# Antibody Fv variants against a DUF551 domain-containing protein

Target, a DUF551 domain-containing protein: MKWNKFALRKTDEEEKQYFGTDEIWSEPVPDSEEMVLVSDGVTIWLDEWYSDTDGANLMDSDALGLYWMPLPELPKEVNNDSEV

Starting Fv, with heavy (HC) and light (LC) chains each numbered sequentially: VH: EVQLVESGGGLVQPGGSLRLSCAASGFTFSTFWMNWVRQAPGKGLEWVGEIENEDNSYTTHYAESVKGRFTISRDDSKNSLYLQMNSLKTEDTAVYYCARGGAYHDLAPPGRQTNAPWGQGTTVTVSS VL: DIVMTQTPLSLSVTPGQPASISCKSSQSLQKRPRYTSLNWVLQKPGQSPQRLIYEVSYRFSGVPDRFSGSGSGTDFTLKISRVEAEDVGVYYCMQTLGPHTFGQGTKLEIK

The two are predicted to dock like this:
Amino acid sequence: MKWNKFALRKTDEEEKQYFGTDEIWSEPVPDSEEMVLVSDGVTIWLDEWYSDTDGANLMDSDALGLYWMPLPELPKEVNNDSEV
Amino acid sequence: EVQLVESGGGLVQPGGSLRLSCAASGFTFSTFWMNWVRQAPGKGLEWVGEIENEDNSYTTHYAESVKGRFTISRDDSKNSLYLQMNSLKTEDTAVYYCARGGAYHDLAPPGRQTNAPWGQGTTVTVSS
Amino acid sequence: DIVMTQTPLSLSVTPGQPASISCKSSQSLQKRPRYTSLNWVLQKPGQSPQRLIYEVSYRFSGVPDRFSGSGSGTDFTLKISRVEAEDVGVYYCMQTLGPHTFGQGTKLEIK
């Protein structure tokens, strides 16, 4: 189980010139428009990562301090026969 | 430090043309959207238009009052923003400022922007 | 276009006293559930405009913490907890949700 944490770090001078911000998200972050699993440590839900000129965040939640992981691959066609 | 310096202002007759320049330094010019804003004598601020970065195909948007007469362009290799003004009217008389817009980045959080001062401005006077 | 209406248009304040400026938009400036495209700009006498606050309440680096912004939807407020002589100038609210528009400006003077 590999949860990533949405956390910020300070920018250095080159990053400040490039991003125009004092802090950036610590990698990894989701790809733009990627739907991900999100958790506060109690529940799990879906949300989308987005970015525009106002910044990058989750669409329906403030990402800071939350956890995320990629969606699993879709199930395969043969799964209906499993009995465990 | 971020610096923006406008130039090219002057006196021009109605119907004339003028080209303004803005020289940028202290940031990665090519990643940012850029804006022109003007202020008529004794009046408030009025947005003139914007130009997006290369990743957004340098798309431009204009205030209705200047659409069809003004053209915004940029040269990222020279860190320069331009405003071509044609068919000038007396109501175009103003101080023209360039201003840094936002940047489109997957890692840039909201609410963490550094200060980005406007330029000093360049004065355009349209008078017969 | 989104119309921005500021009140008052002029304000005279005794040094050390608070000041409050209202800005109302003709439509909601909410772009996302937690992002609102409302900014504040100050133009001191004889100077270029300078940015104060973005996204309703975030101060730019170097802006004193006596400046605070608040509001949501269509109603926004800039407050100065203790006005100082260096705070004189014209304050503009500005929206960036659509084609950018500014309020009419509020002139702050020291009484």

All structures and outcomes here are computed predictions of interface quality, untested by experiment.

## Candidate 1

HC T114L replaced a CDR-H3 threonine that touched target K16, G20 and T21. The change was computed to be favorable and became the baseline. Leucine gave up a side-chain hydrogen bond to target G20, kept the backbone one and reached D22, so broader packing probably outweighed the lost hydroxyl.

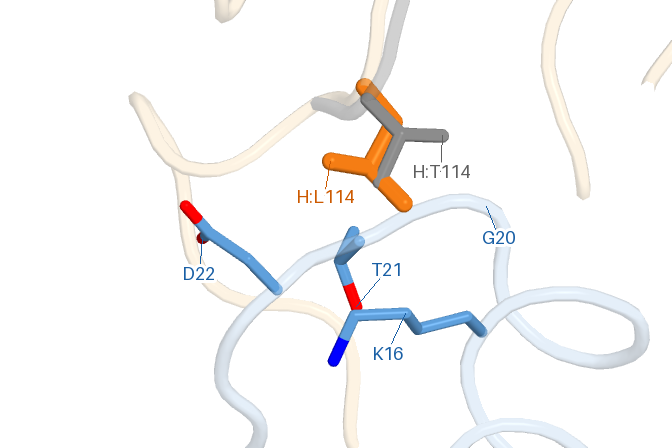
HC T114L, with the old side chain gray, the new one orange, and target K16, G20, T21 and D22 blue. The close-ups each come from a single predicted structure, whose polar contacts are dashed; the text follows the consensus of the predictions, so the two can differ.

## Candidate 2

HC G102N, P109A and R112N came together. The glycine had grazed target T53, the proline lay against L8, E23, I24 and W25, and the arginine formed a salt bridge with E23. The set was computed to be unfavorable. HC N102 added hydrogen bonds to target T53 and D54, but alanine reached only W25 and the salt bridge disappeared. Those losses likely dominated.

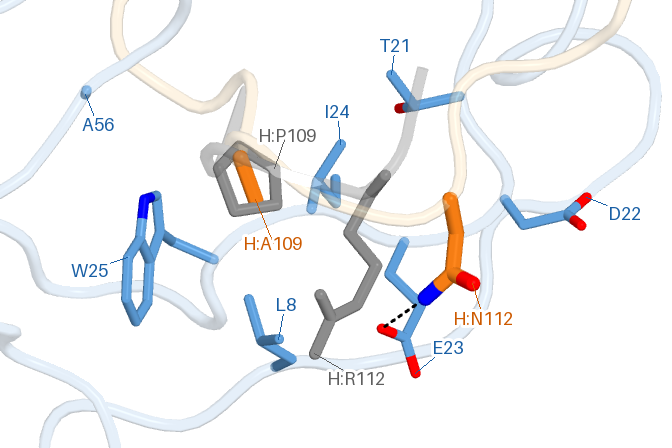
HC R112N and P109A beside target L8, D22, E23, I24 and W25.

## Candidate 3

This candidate combined HC L107K, HC Q113R and LC R34G. The leucine had contacted target F19, I24, E27 and V29, the glutamine made only glancing contacts, and the arginine lay along M59 through D62. The computed result was unfavorable. Salt bridges formed to target E27 and D54, but apparently could not replace the nonpolar contact with I24 and V29 and everything LC R34 had supplied.

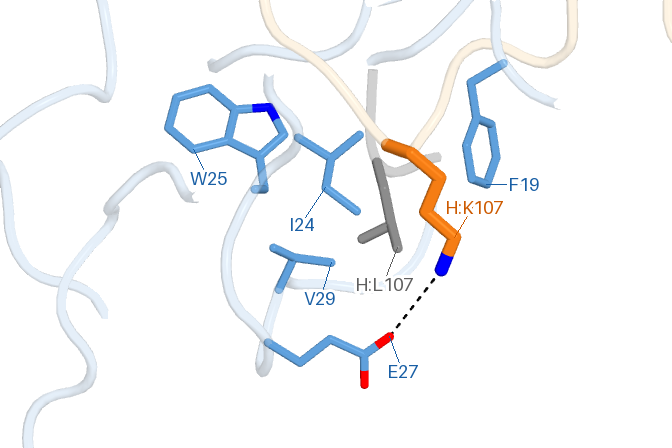
HC L107K among target F19, I24, W25, E27 and V29.

## Candidate 4

HC L107T and R112N altered the leucine spanning target F19, I24, E27 and V29 and the arginine paired with E23. Together they were computed to be unfavorable. Both kept their backbone hydrogen bonds, but threonine's side chain reached only target F19, and neutral asparagine could form no salt bridge. Either loss might have been responsible.

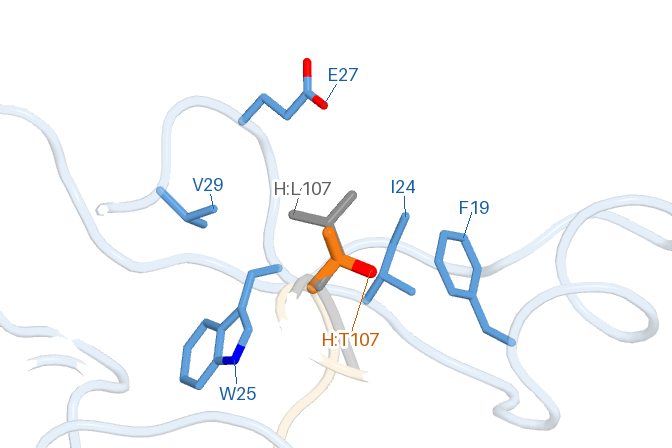
HC L107T with target F19, I24, W25, E27 and V29.

## Candidate 5

HC P109L alone replaced the proline nestled against target L8, E23, I24 and W25. It was computed to be strongly unfavorable. Leucine lost target E23, while HC P110 and R112 lost contact with target N57 and T21, respectively. Proline's ring restricts the backbone, so it probably positioned its neighbors as well as fitting this surface.

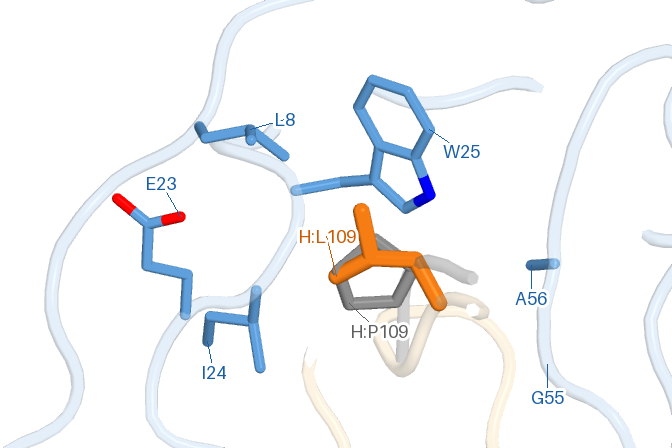
HC P109L against target L8, E23, I24 and W25.

## Candidate 6

HC L107I, P109Y and L114K changed residues facing three target patches: F19/I24/V29, L8/E23/I24/W25 and K16/G20/T21/D22. The computed effect was strongly unfavorable. Lysine gained a salt bridge to target D22, but isoleucine's side chain met only F19, and tyrosine lost E23 and I24. The neighboring contacts lost in candidate 5 vanished again, suggesting that removing proline contributed.

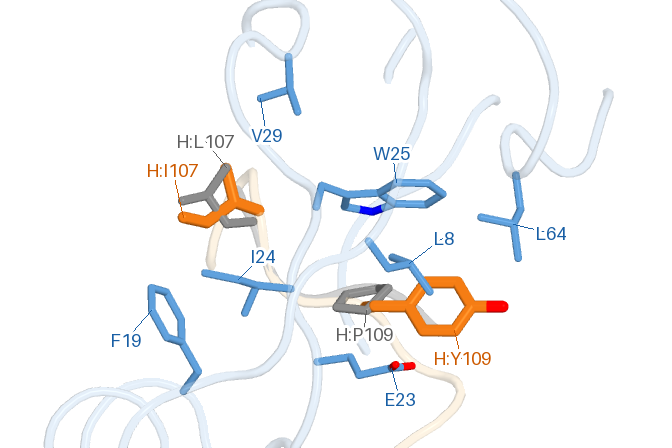
HC P109Y and L107I near target L8, F19, E23, I24, W25 and V29.

## Candidate 7

HC A103I enlarged an alanine that only brushed target F19, D52 and T53, while HC R112K exchanged the partner of target E23. Computed to be strongly favorable, the pair became the baseline. Lysine preserved the salt bridge, isoleucine settled against target Y18 and F19, and HC D106 gained hydrogen bonds to target S32 and W49. Better coverage of the two aromatic rings plausibly outweighed a few contacts lost elsewhere.

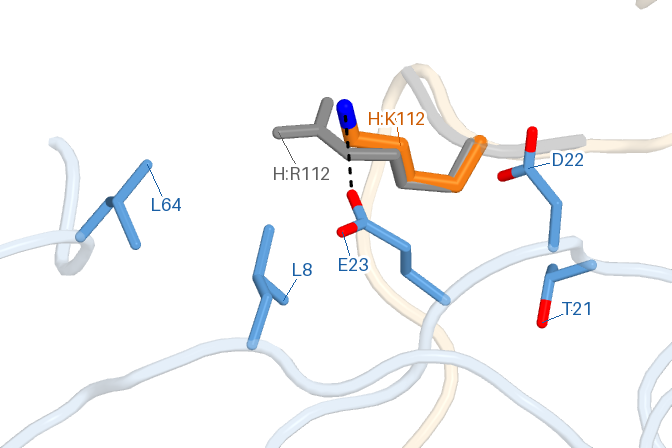
HC R112K beside target T21, D22 and E23.

## Candidate 8

HC A108I and L114I replaced an alanine whose backbone bonded to target A56 and the leucine over K16, G20, T21 and D22. The pair was computed to be neutral and was not kept. HC I108 added contact with target F19, and HC I114 retained leucine's partners. HC P110 lost target G55, perhaps offsetting the gain.

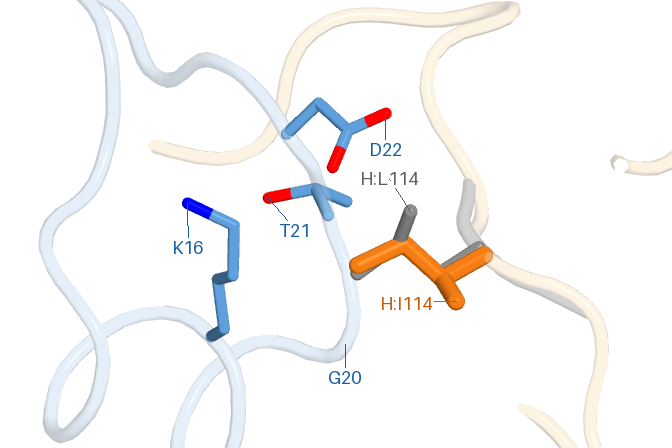
HC L114I over target K16, G20, T21 and D22.

## Candidate 9

HC K112R put arginine back in place of the lysine paired with target E23. The prediction was essentially unchanged, and lysine stayed. Both made the same contacts, so either positive side chain seemed adequate. This reversal also pointed to HC A103I as the source of candidate 7's gain.

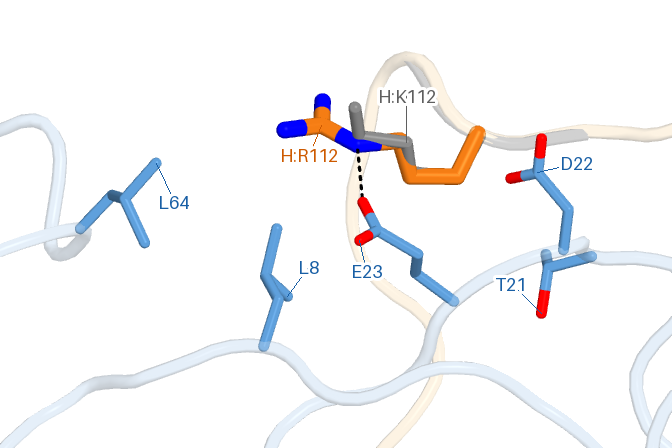
HC K112R next to target T21, D22 and E23.

## Candidate 10

HC W33T shrank a CDR-H1 tryptophan resting on target T53. This was computed to be neutral, leaving the baseline in place. Threonine scarcely reached T53, suggesting that the large ring's contact contributed little.

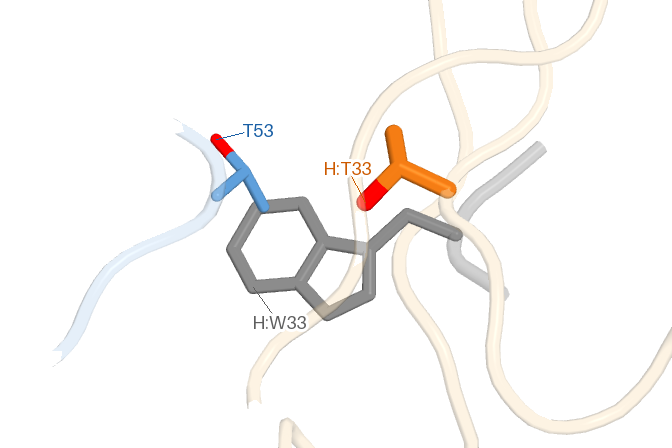
HC W33T near target T53.

## Candidate 11

HC Y104P, HC A108I and LC P33R were combined. The tyrosine had touched target S51 and D52, the alanine bonded to A56 through its backbone, and the proline skimmed M59 and D60. The trio was computed to be favorable and was carried forward. HC P104 traded target S51 for T53, HC I108 reached target F19, and LC R33 formed a salt bridge with target D60. Added positive charge plausibly suited this acidic surface, although no change was isolated.

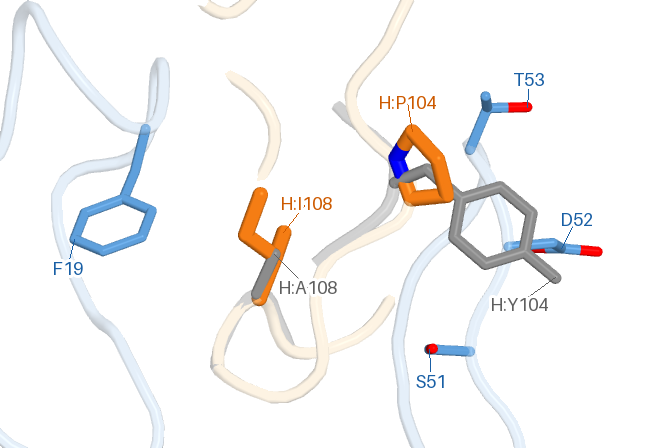
HC Y104P and A108I with target F19, S51, D52 and T53.

## Candidate 12

Next came HC I108M, HC L114E and LC R32V. The isoleucine had touched target F19, the leucine covered K16 and G20 through D22, and the arginine paired with E33 and E48. This combination was computed to be unfavorable. Methionine extended to target T21 and G55, and glutamate paired with K16 but left T21 and D22. Valine lost the arginine's salt bridges, which may have been part of the cost.

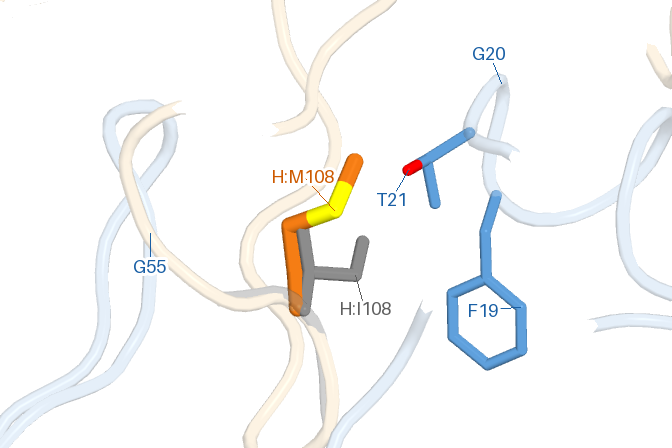
HC I108M among target F19, G20, T21 and G55.

## Candidate 13

HC H105D, HC D106P and LC Y35K replaced a histidine on target F19, an aspartate hydrogen-bonded to S32, W49 and S51, and a tyrosine against Y50 and M59. The computed outcome was neutral, and the baseline stayed. HC D105 still touched target F19, and proline kept only the W49 bond. Lysine's new salt bridge to target D52 may have compensated.

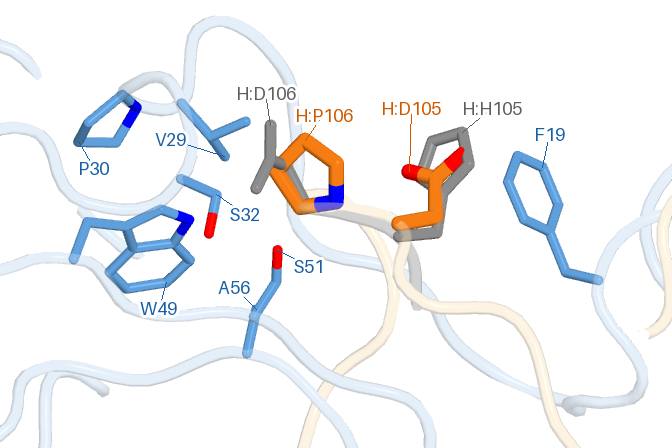
HC D106P and H105D near target F19, S32, W49 and S51.

## Candidate 14

HC T31N, L107P and L114I changed the threonine on target Y18, the leucine across F19, I24, W25, E27 and V29, and the leucine beside G20. They were computed to be strongly unfavorable. HC N31 and I114 preserved their contacts, whereas proline's ring met only target F19 and neighboring HC D106 let go of target S32. That made HC L107P the likeliest cause.

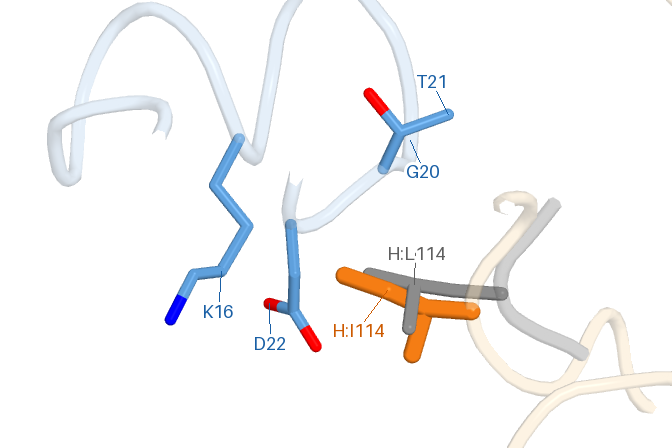
HC L114I alongside target K16, G20, T21 and D22.

## Candidate 15

HC P109L and LC R34V replaced the proline on target L8 and E23 through W25 and the arginine along M59 through S61. A strongly unfavorable result was computed. Valine kept the packing but lost a hydrogen bond to target S61. Contacts with target E23 and N57 were lost as in candidate 5, so the proline change could explain much of the result.

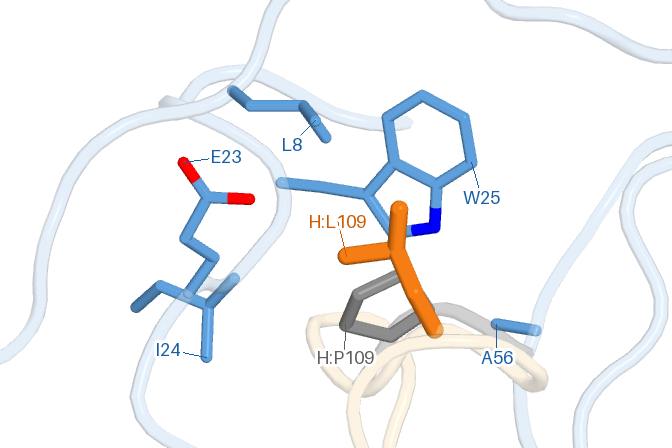
HC P109L facing target L8, E23, I24 and W25.

## Candidate 16

HC D106P, HC L107R and LC R34G altered residues contacting target S32/W49/S51, the F19/I24/V29 patch and M59/D60/S61, respectively. The set was computed to be unfavorable. HC R107 paired with target E27, but left F19 and approached positively charged R9. Proline dropped the aspartate's side-chain hydrogen bonds, and glycine made no lasting contact. As in candidate 3, a salt bridge to target E27 seemed insufficient compensation.

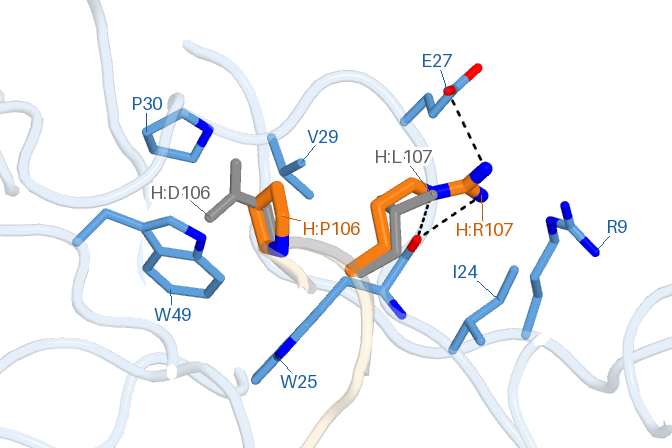
HC L107R and D106P amid target R9, I24, W25, E27, V29 and W49.

## Candidate 17

HC F27E replaced a CDR-H1 phenylalanine that hardly touched target Q17. It was computed to be strongly unfavorable. Glutamate's contact was equally faint, but neighboring HC T28 lost its backbone hydrogen bond to target Q17. The direct contacts did not explain so large an effect, though phenylalanine may have supported the loop's shape.

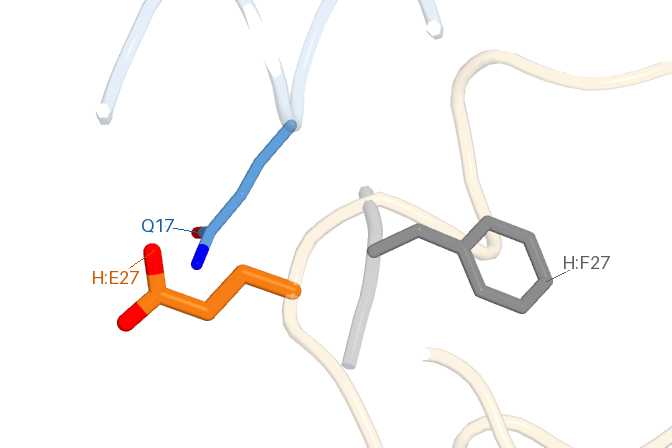
HC F27E near target Q17, with the old binder overlaid on the new pose.

## The best design and what the predictions favored

Candidate 11 ranked best, with a confidently predicted interface computed to be far more favorable than the start. It carried HC A103I, Y104P, A108I, R112K and T114L, plus LC P33R.

Final sequence: VH: EVQLVESGGGLVQPGGSLRLSCAASGFTFSTFWMNWVRQAPGKGLEWVGEIENEDNSYTTHYAESVKGRFTISRDDSKNSLYLQMNSLKTEDTAVYYCARGGIPHDLIPPGKQLNAPWGQGTTVTVSS VL: DIVMTQTPLSLSVTPGQPASISCKSSQSLQKRRRYTSLNWVLQKPGQSPQRLIYEVSYRFSGVPDRFSGSGSGTDFTLKISRVEAEDVGVYYCMQTLGPHTFGQGTKLEIK

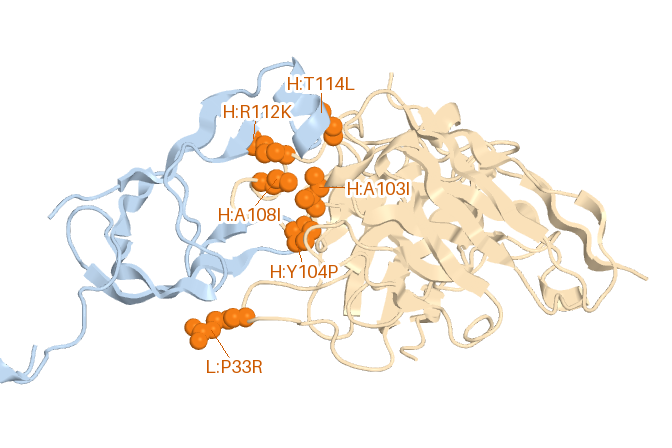
The final complex, with the target pale blue, the binder pale orange and side chains differing from the start as orange spheres.

The predictions favored a CDR-H3 that combined nonpolar packing with backbone hydrogen bonds to target G20, W25 and A56. The clearest evidence supported isoleucine at HC 103 against target F19, proline at HC 109 against target L8 and E23 through W25, and leucine at HC 114 beside target G20. Leucine also appeared preferable at HC 107, although its replacements always came with other changes.

Around that core, the models favored positive side chains facing acidic ones: lysine or arginine at HC 112 for target E23, and LC K31, R32 and R33 for target D52, E33/E48 and D60, respectively. LC R33, HC P104 and HC I108 were favorable only as a group.

The predictions argued against replacing HC P109 or putting glutamate at HC 27 and, less directly, against shortening LC R34 or sacrificing packing at HC 107 or 114 for a new salt bridge.